Interviewer: The target is a TetR family transcriptional regulator from Pseudomonas, with this sequence: MLPQQPTLRDALTLIVEMIVTEHRIAPALHKAIHEELPSTVRHMAKDEEHLQRQFSQVLRPFMKNVPDPELSIYLMGVAAHAIIHTVTADRPDLLGNPRFVIEVVTLLENYLSRTDEGISG

The starting design is a 69-residue minibinder: PLDRLADLMRRRFAHTPEDRIVVETIIRQTRRHHRAGEDESTLIRAVGFILNHYFGDPEKVREMLRELN

The two are predicted to dock like this:
Amino acid sequence: MLPQQPTLRDALTLIVEMIVTEHRIAPALHKAIHEELPSTVRHMAKDEEHLQRQFSQVLRPFMKNVPDPELSIYLMGVAAHAIIHTVTADRPDLLGNPRFVIEVVTLLENYLSRTDEGISG
Amino acid sequence: PLDRLADLMRRRFAHTPEDRIVVETIIRQTRRHHRAGEDESTLIRAVGFILNHYFGDPEKVREMLRELN
């Protein structure tokens, strides 16, 4: 169970940095395994569901003003999963770039902190 | 030590035909990367994270790694 964090940005940073750190260690190995696995077993990967559970676990306290928290957690999980796996496969150099975590956290934070003032009242 | 890791992975994780495919792929690629010069300690850490990625059981992975040492 992940510890509760004092701010939204800290909570996002905890999850994103953890995932990036995991893929930063031998990214070529991650890529090779993913590419070699038959499509018939790729559905066994628990990473997207696990990521969604982690987001739900630590982000819910910060989502009081989010219109549909379950949908937002799902979308964030799908997005983060796609970013990390695409980067690991295509641009593993970015995993070592300290700006990368900051930018991913900022993207997710801006999404969750958005107001619909111009669109919804 | 990679051979011991492979034996532990098979014993602890390779229970179904699908699980075995995942385990054997990890073993094969880890050995390939080790032969290509990757640091053994780094590979073992990476295997721990990759196992959790596919099986979702971090305590089981930690128990396996403790037994490896």

How does it sit on the target?

Designer: Its second and third helices lie against a mostly helical surface. On binder helix 2, Glu18, Ile21, Val22, Thr25 and Ile26 cover a hydrophobic strip of target Ile33, Leu37, Pro38, Val41 and Met44, while binder Arg28 and Gln29 engage target Glu36. On helix 3, Ile50 rests on target Leu29, His30 and Ile33, and binder His53 hydrogen-bonds to target Lys46 and Asp47. All structures and outcomes here are computed predictions, untested by experiment.

Interviewer: What happens with Thr25Lys and His33Phe in the binder?

Designer: The pair is predicted to be harmful. On helix 2, Lys25 keeps threonine's contacts with target Glu36 and Leu37 but loses Ile33. Phe33 adds target Ala32 to Ala28 and Leu29, and binder Ile21 slips off target Pro38. Compact threonine may fit the strip better than flexible lysine, though either mutation could be responsible.

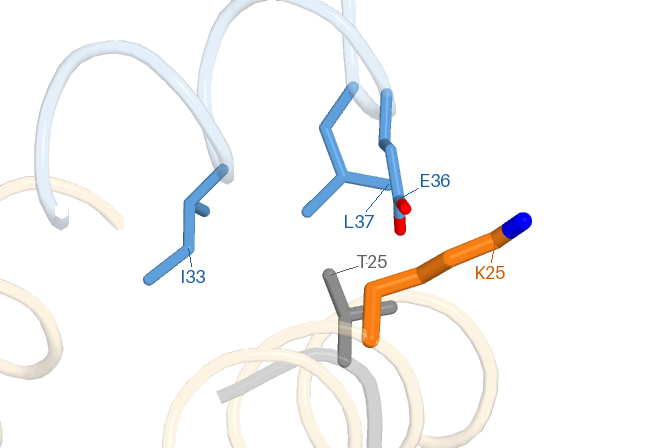
Thr25Lys, with the old side chain in gray, the new one in orange, and target Ile33, Glu36 and Leu37 in blue. Here and below, any dashes link polar atoms that lie close in one sampled model; some don't hold up in repeat predictions, and the text doesn't count them.

Interviewer: What about Arg28Leu with Gln29Glu?

Designer: This variant is predicted to destabilize the complex. Leu28 gives up the salt bridge to target Glu36, and Glu29 replaces a hydrogen bond to that residue with a nearby negative charge. Repulsion between the carboxylates is a plausible cause.

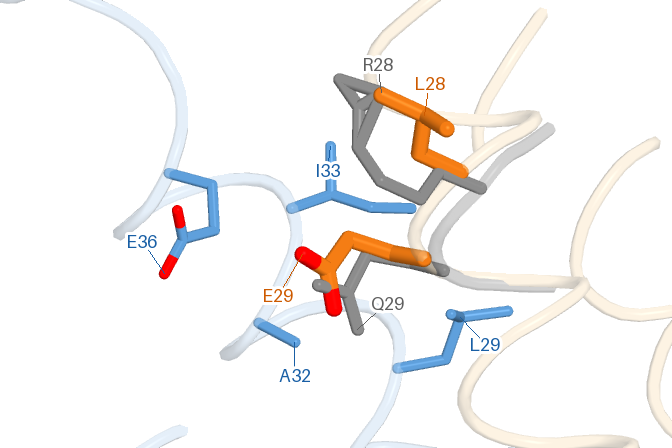
Gln29Glu and Arg28Leu beside target Leu29, Ala32, Ile33 and Glu36.

Interviewer: And Ile26Val alone?

Designer: It is predicted to be harmless, with no real gain, so the starting design remains the incumbent, the best so far. Valine is one carbon smaller but still reaches target Ile33 from helix 2, which apparently suffices.

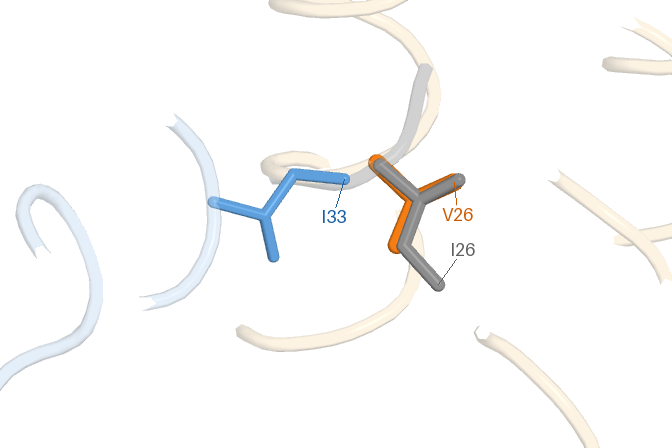
Ile26Val next to target Ile33.

Interviewer: On helix 3, how do Phe49Met and Tyr54Arg fare?

Designer: Together they are predicted to be harmful. Met49 retains contact with target Glu22 and Ile25. Arg54 leaves target Leu37 and Ala45 for His43 and a salt bridge with Asp47, while binder His53 trades its hydrogen bonds to target Lys46 and Asp47 for one to Glu22. The new charge pair may not repay the lost packing and rearranged bonds.

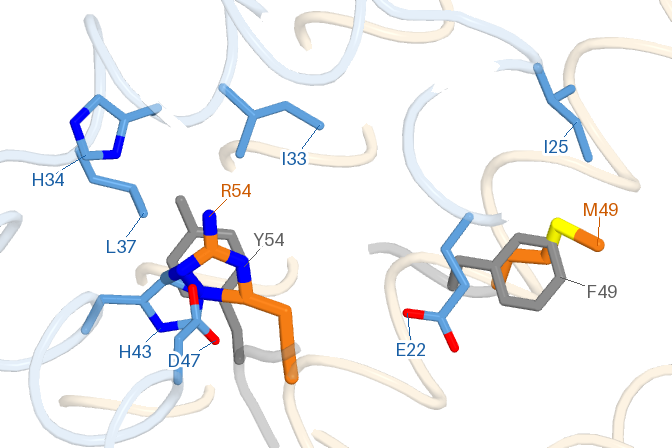
Tyr54Arg and Phe49Met with target residues including Glu22, Ile25, Leu37, His43 and Asp47.

Interviewer: What do Ala46Gln and Phe55Lys do?

Designer: They are predicted to destabilize the complex severely. In the incumbent, Ala46 grazes target Ile25, Ala26 and Leu29, and binder Phe55 just reaches target Lys46. The variant cannot be placed reliably, so its contacts are unknown. A polar amide facing a hydrophobic patch and a lysine near another lysine are both possible problems.

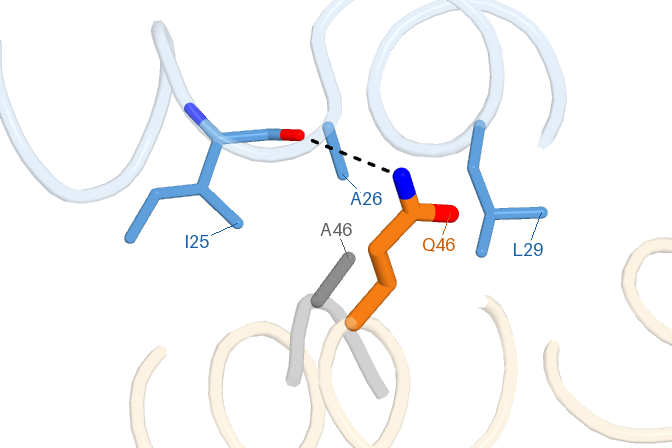
Ala46Gln with target Ile25, Ala26 and Leu29.

Interviewer: And Arg28Tyr combined with Phe55Asp?

Designer: That is predicted to be very harmful. Again no dependable bound arrangement emerges. Tyrosine cannot reproduce arginine's salt bridge to target Glu36, and aspartate puts a charge where an aromatic ring was. Both variants with a charged position 55 fare badly, hinting that Phe55 matters more than its light contact suggests.

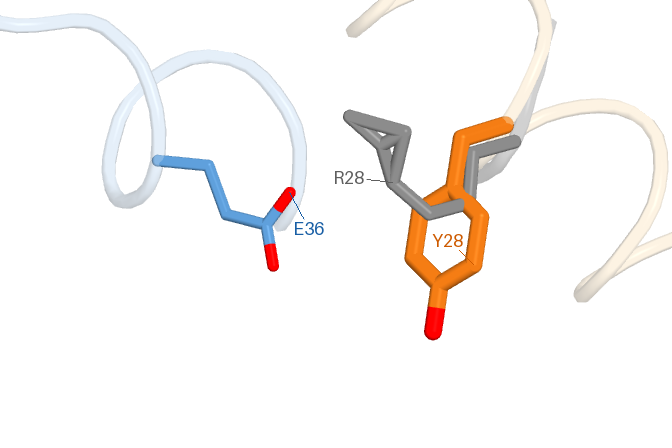
Arg28Tyr with target Glu36.

Interviewer: What if Arg28Leu is paired with Phe49Asn?

Designer: This combination is predicted to be harmless, and the incumbent stays. The salt bridge to target Glu36 disappears, as does binder Gln29's hydrogen bond to it. Asn49 keeps target Glu22 but loses Ile25, while binder Asp19 gains a possibly compensating salt bridge to target Lys46. Since Arg28Leu is tolerated here, Gln29Glu looks the likelier culprit in the earlier pairing.

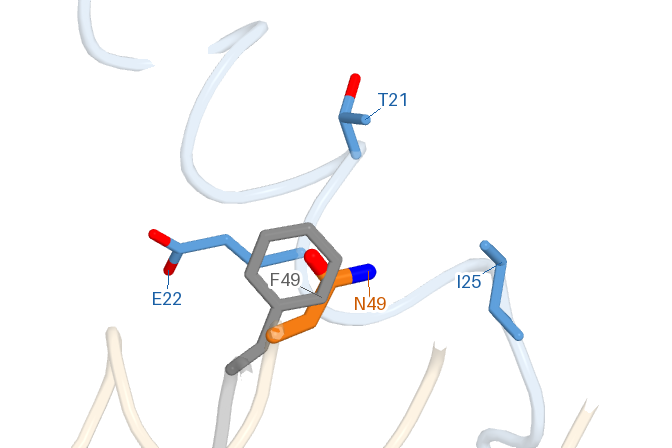
Phe49Asn near target Thr21, Glu22 and Ile25.

Interviewer: How does Asp19Glu compare?

Designer: It is predicted to stabilize the complex, and this variant becomes the incumbent. On helix 2, aspartate only brushes target Met44, whereas glutamate settles against it, and binder Glu18 gives up its own contact there. The charge is unchanged, so the extra methylene probably supplies useful reach and packing surface.

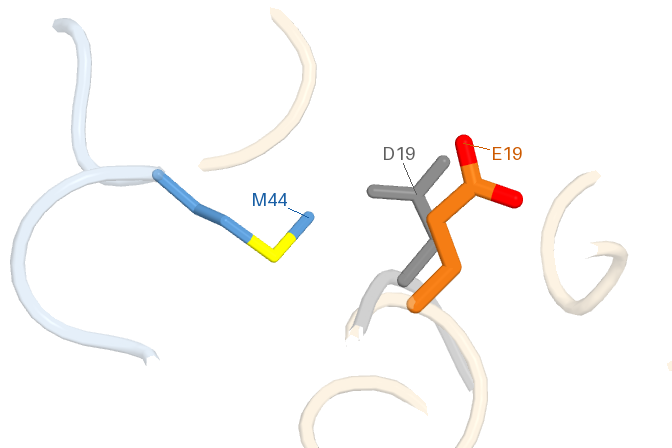
Asp19Glu beside target Met44.

Interviewer: With Glu19 in place, what about Thr30Ala and Phe49Asn?

Designer: The predicted effect is neutral, and neither is kept. On helix 2, alanine skims target Leu29 just as threonine does. Position 49 touches target Glu22 with either side chain, so the ring seems dispensable at this stage.

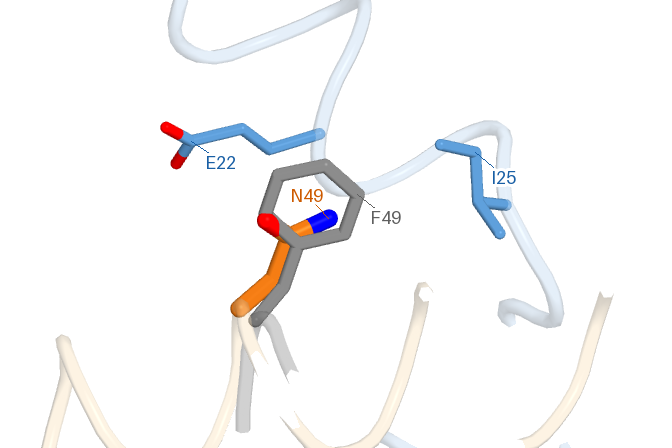
Phe49Asn with target Glu22 and Ile25.

Interviewer: What comes of Leu43Ser with Phe55Val?

Designer: They are predicted to be harmful. Position 43 stays at the fringe of target Leu29, and Val55 loses phenylalanine's faint contact with target Met44. Such small differences explain little. Shrinking two hydrophobic side chains might instead weaken the support for helix 3.

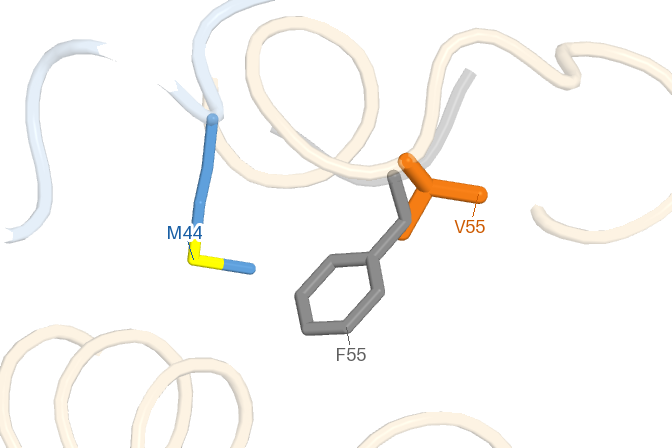
Phe55Val near target Met44.

Interviewer: And Arg62Met, on helix 4?

Designer: The mutation is predicted to be harmless, but it is not carried forward. Neither side chain makes lasting contact with the target, which fits the lack of change.

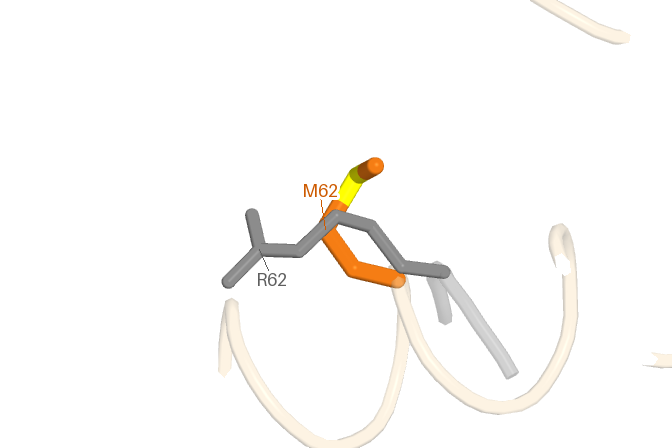
Arg62Met, with no target residue close enough to be drawn.

Interviewer: How about Arg45Gln and Phe55Leu?

Designer: These are predicted to destabilize the complex. Gln45 still leans on target Ile25. Leu55 makes a backbone hydrogen bond to target Lys46 but lacks the ring's light touch on Met44. The contacts give no clear explanation. Every replacement of Phe55 accompanies a setback, though always alongside another mutation.

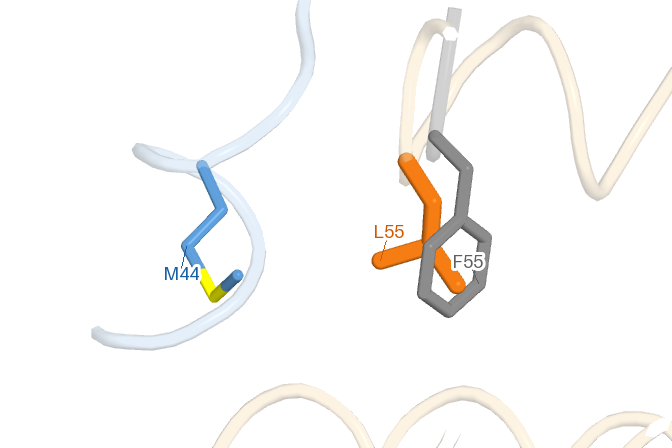
Phe55Leu near target Met44.

Interviewer: What does Ile21Asn do?

Designer: It is predicted to be harmful. Isoleucine on helix 2 nestles against target Pro38 and Val41, whereas asparagine only grazes target Leu37 and Val41. Binder Glu18 also loses target Val41. This nonpolar patch appears to need a hydrophobic partner, and a small amide serves it poorly.

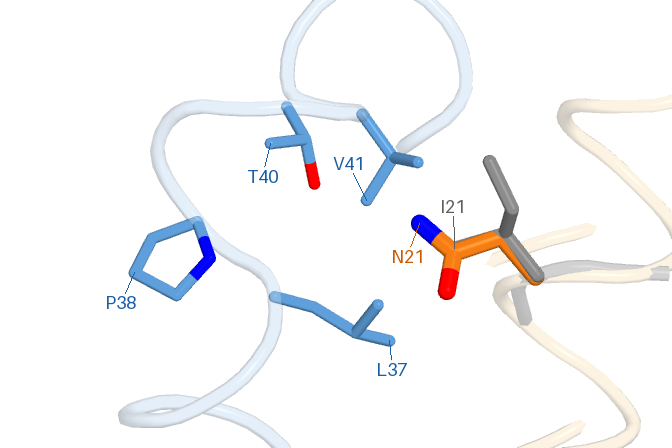
Ile21Asn with target Leu37, Pro38, Thr40 and Val41.

Interviewer: And His53Gln together with Pro58Lys?

Designer: The pair is predicted to be helpful, and both join Glu19 in the incumbent. Gln53 keeps the backbone hydrogen bond to target Lys46, bonds backbone to backbone with Asp47, and adds a hydrogen bond to target His23. A flexible amide may suit this polar site better than a ring. Position 58, on helix 4, has no stable target contact either way, but replacing proline could affect the fold, so the credit cannot be assigned.

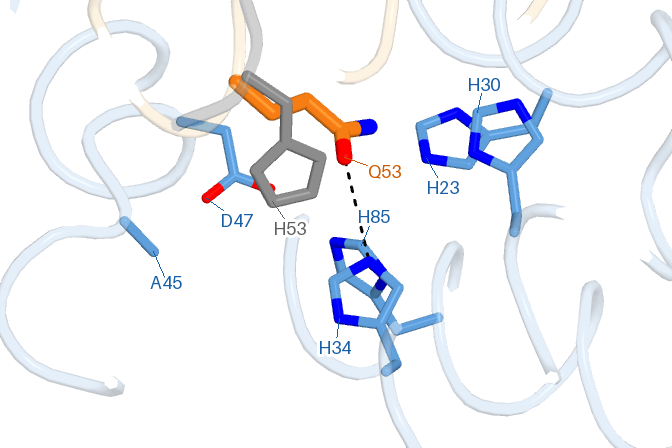
His53Gln among target His23, His30, His34, Ala45, Asp47 and His85.

Interviewer: What about Ala46Phe with Tyr54Leu?

Designer: This variant is predicted to stabilize the complex and becomes the incumbent. Where alanine meets only target Ile25, Phe46 spreads across Ile25, Ala26, Leu29, His30 and Ile33, taking over the surface that binder Ile50 had covered. Leu54 holds target Leu37 and Ala45 but loses Met44. Binder Thr42 now reaches target Ile25, and binder Gln53 bonds to target His30. Filling a largely hydrophobic patch with a ring is an attractive explanation, although Leu54 may contribute.

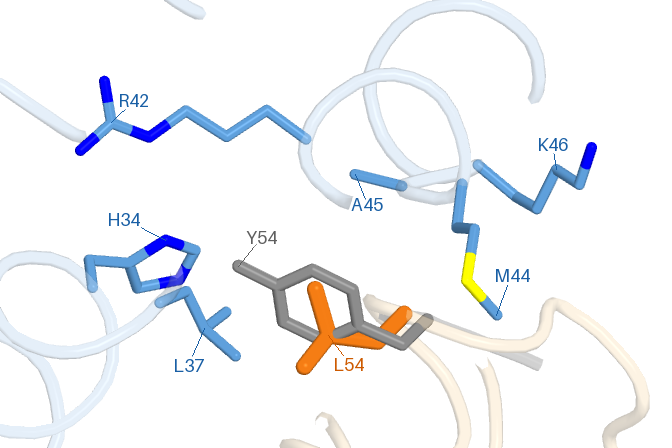
Tyr54Leu with target His34, Leu37, Arg42, Met44, Ala45 and Lys46.

Interviewer: How do His33Phe and Phe46Ala fare?

Designer: They are predicted to be harmful, so the incumbent stands. Ala46 retreats to target Ile25, binder Ile50 resumes its old contacts, and binder Phe49 loses target His23 and His30. Phe33 again adds target Ala32. This is consistent with Phe46 being valuable, but His33Phe also appears in an earlier harmful pair and may share the blame.

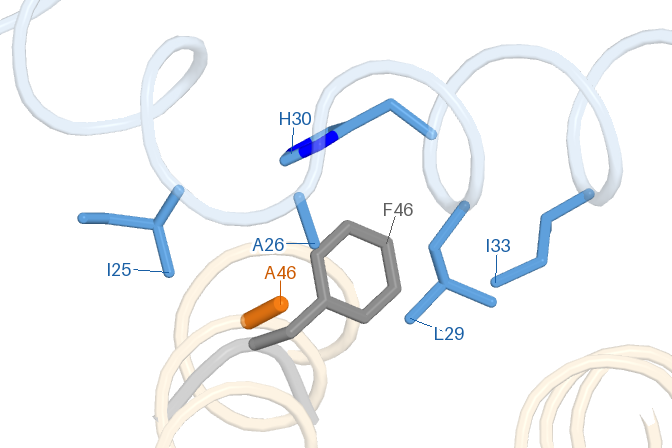
Phe46Ala with target Ile25, Ala26, Leu29, His30 and Ile33.

Interviewer: Which design is best overall?

Designer: The one carrying Asp19Glu, Ala46Phe, His53Gln, Tyr54Leu and Pro58Lys. It is predicted to be far better than the start, with a confidently modelled interface. Its sequence is: PLDRLADLMRRRFAHTPEERIVVETIIRQTRRHHRAGEDESTLIRFVGFILNQLFGDKEKVREMLRELN

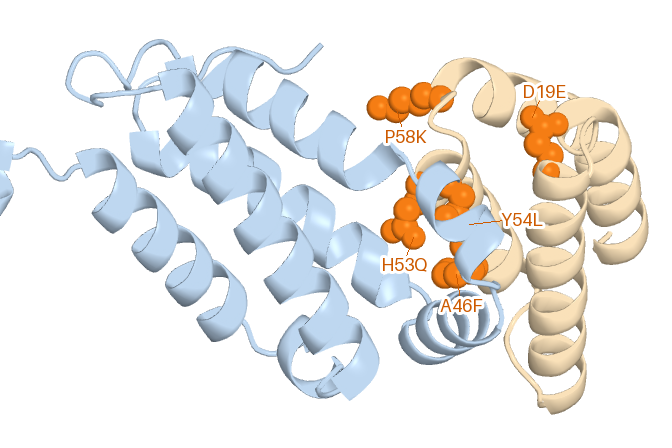
The whole final complex, with the target in pale blue, the binder in pale orange and the side chains that differ from the start as orange spheres.

Interviewer: What does this target want from a binder?

Designer: The predictions favor hydrophobic coverage from two helices, with polar partners alongside. On binder helix 2, that means a hydrophobic residue at 21 against target Pro38 and Val41, isoleucine or valine at 26 against target Ile33, and glutamate's reach at 19 toward target Met44. Binder Arg28 and Gln29 complement target Glu36, though the salt bridge appears dispensable.

On helix 3, where the evidence comes from paired mutations, they favor an aromatic ring at 46 over the target patch from Ile25 to Ile33, glutamine at 53 bonding to the target's histidines and its Lys46 and Asp47 backbone, leucine at 54 against target Leu37 and Ala45, and phenylalanine retained at 55. They argue against a small polar residue at 21 and, less certainly, against a negative charge at 29, phenylalanine at 33, glutamine at 46, arginine at 54 and either charge at 55.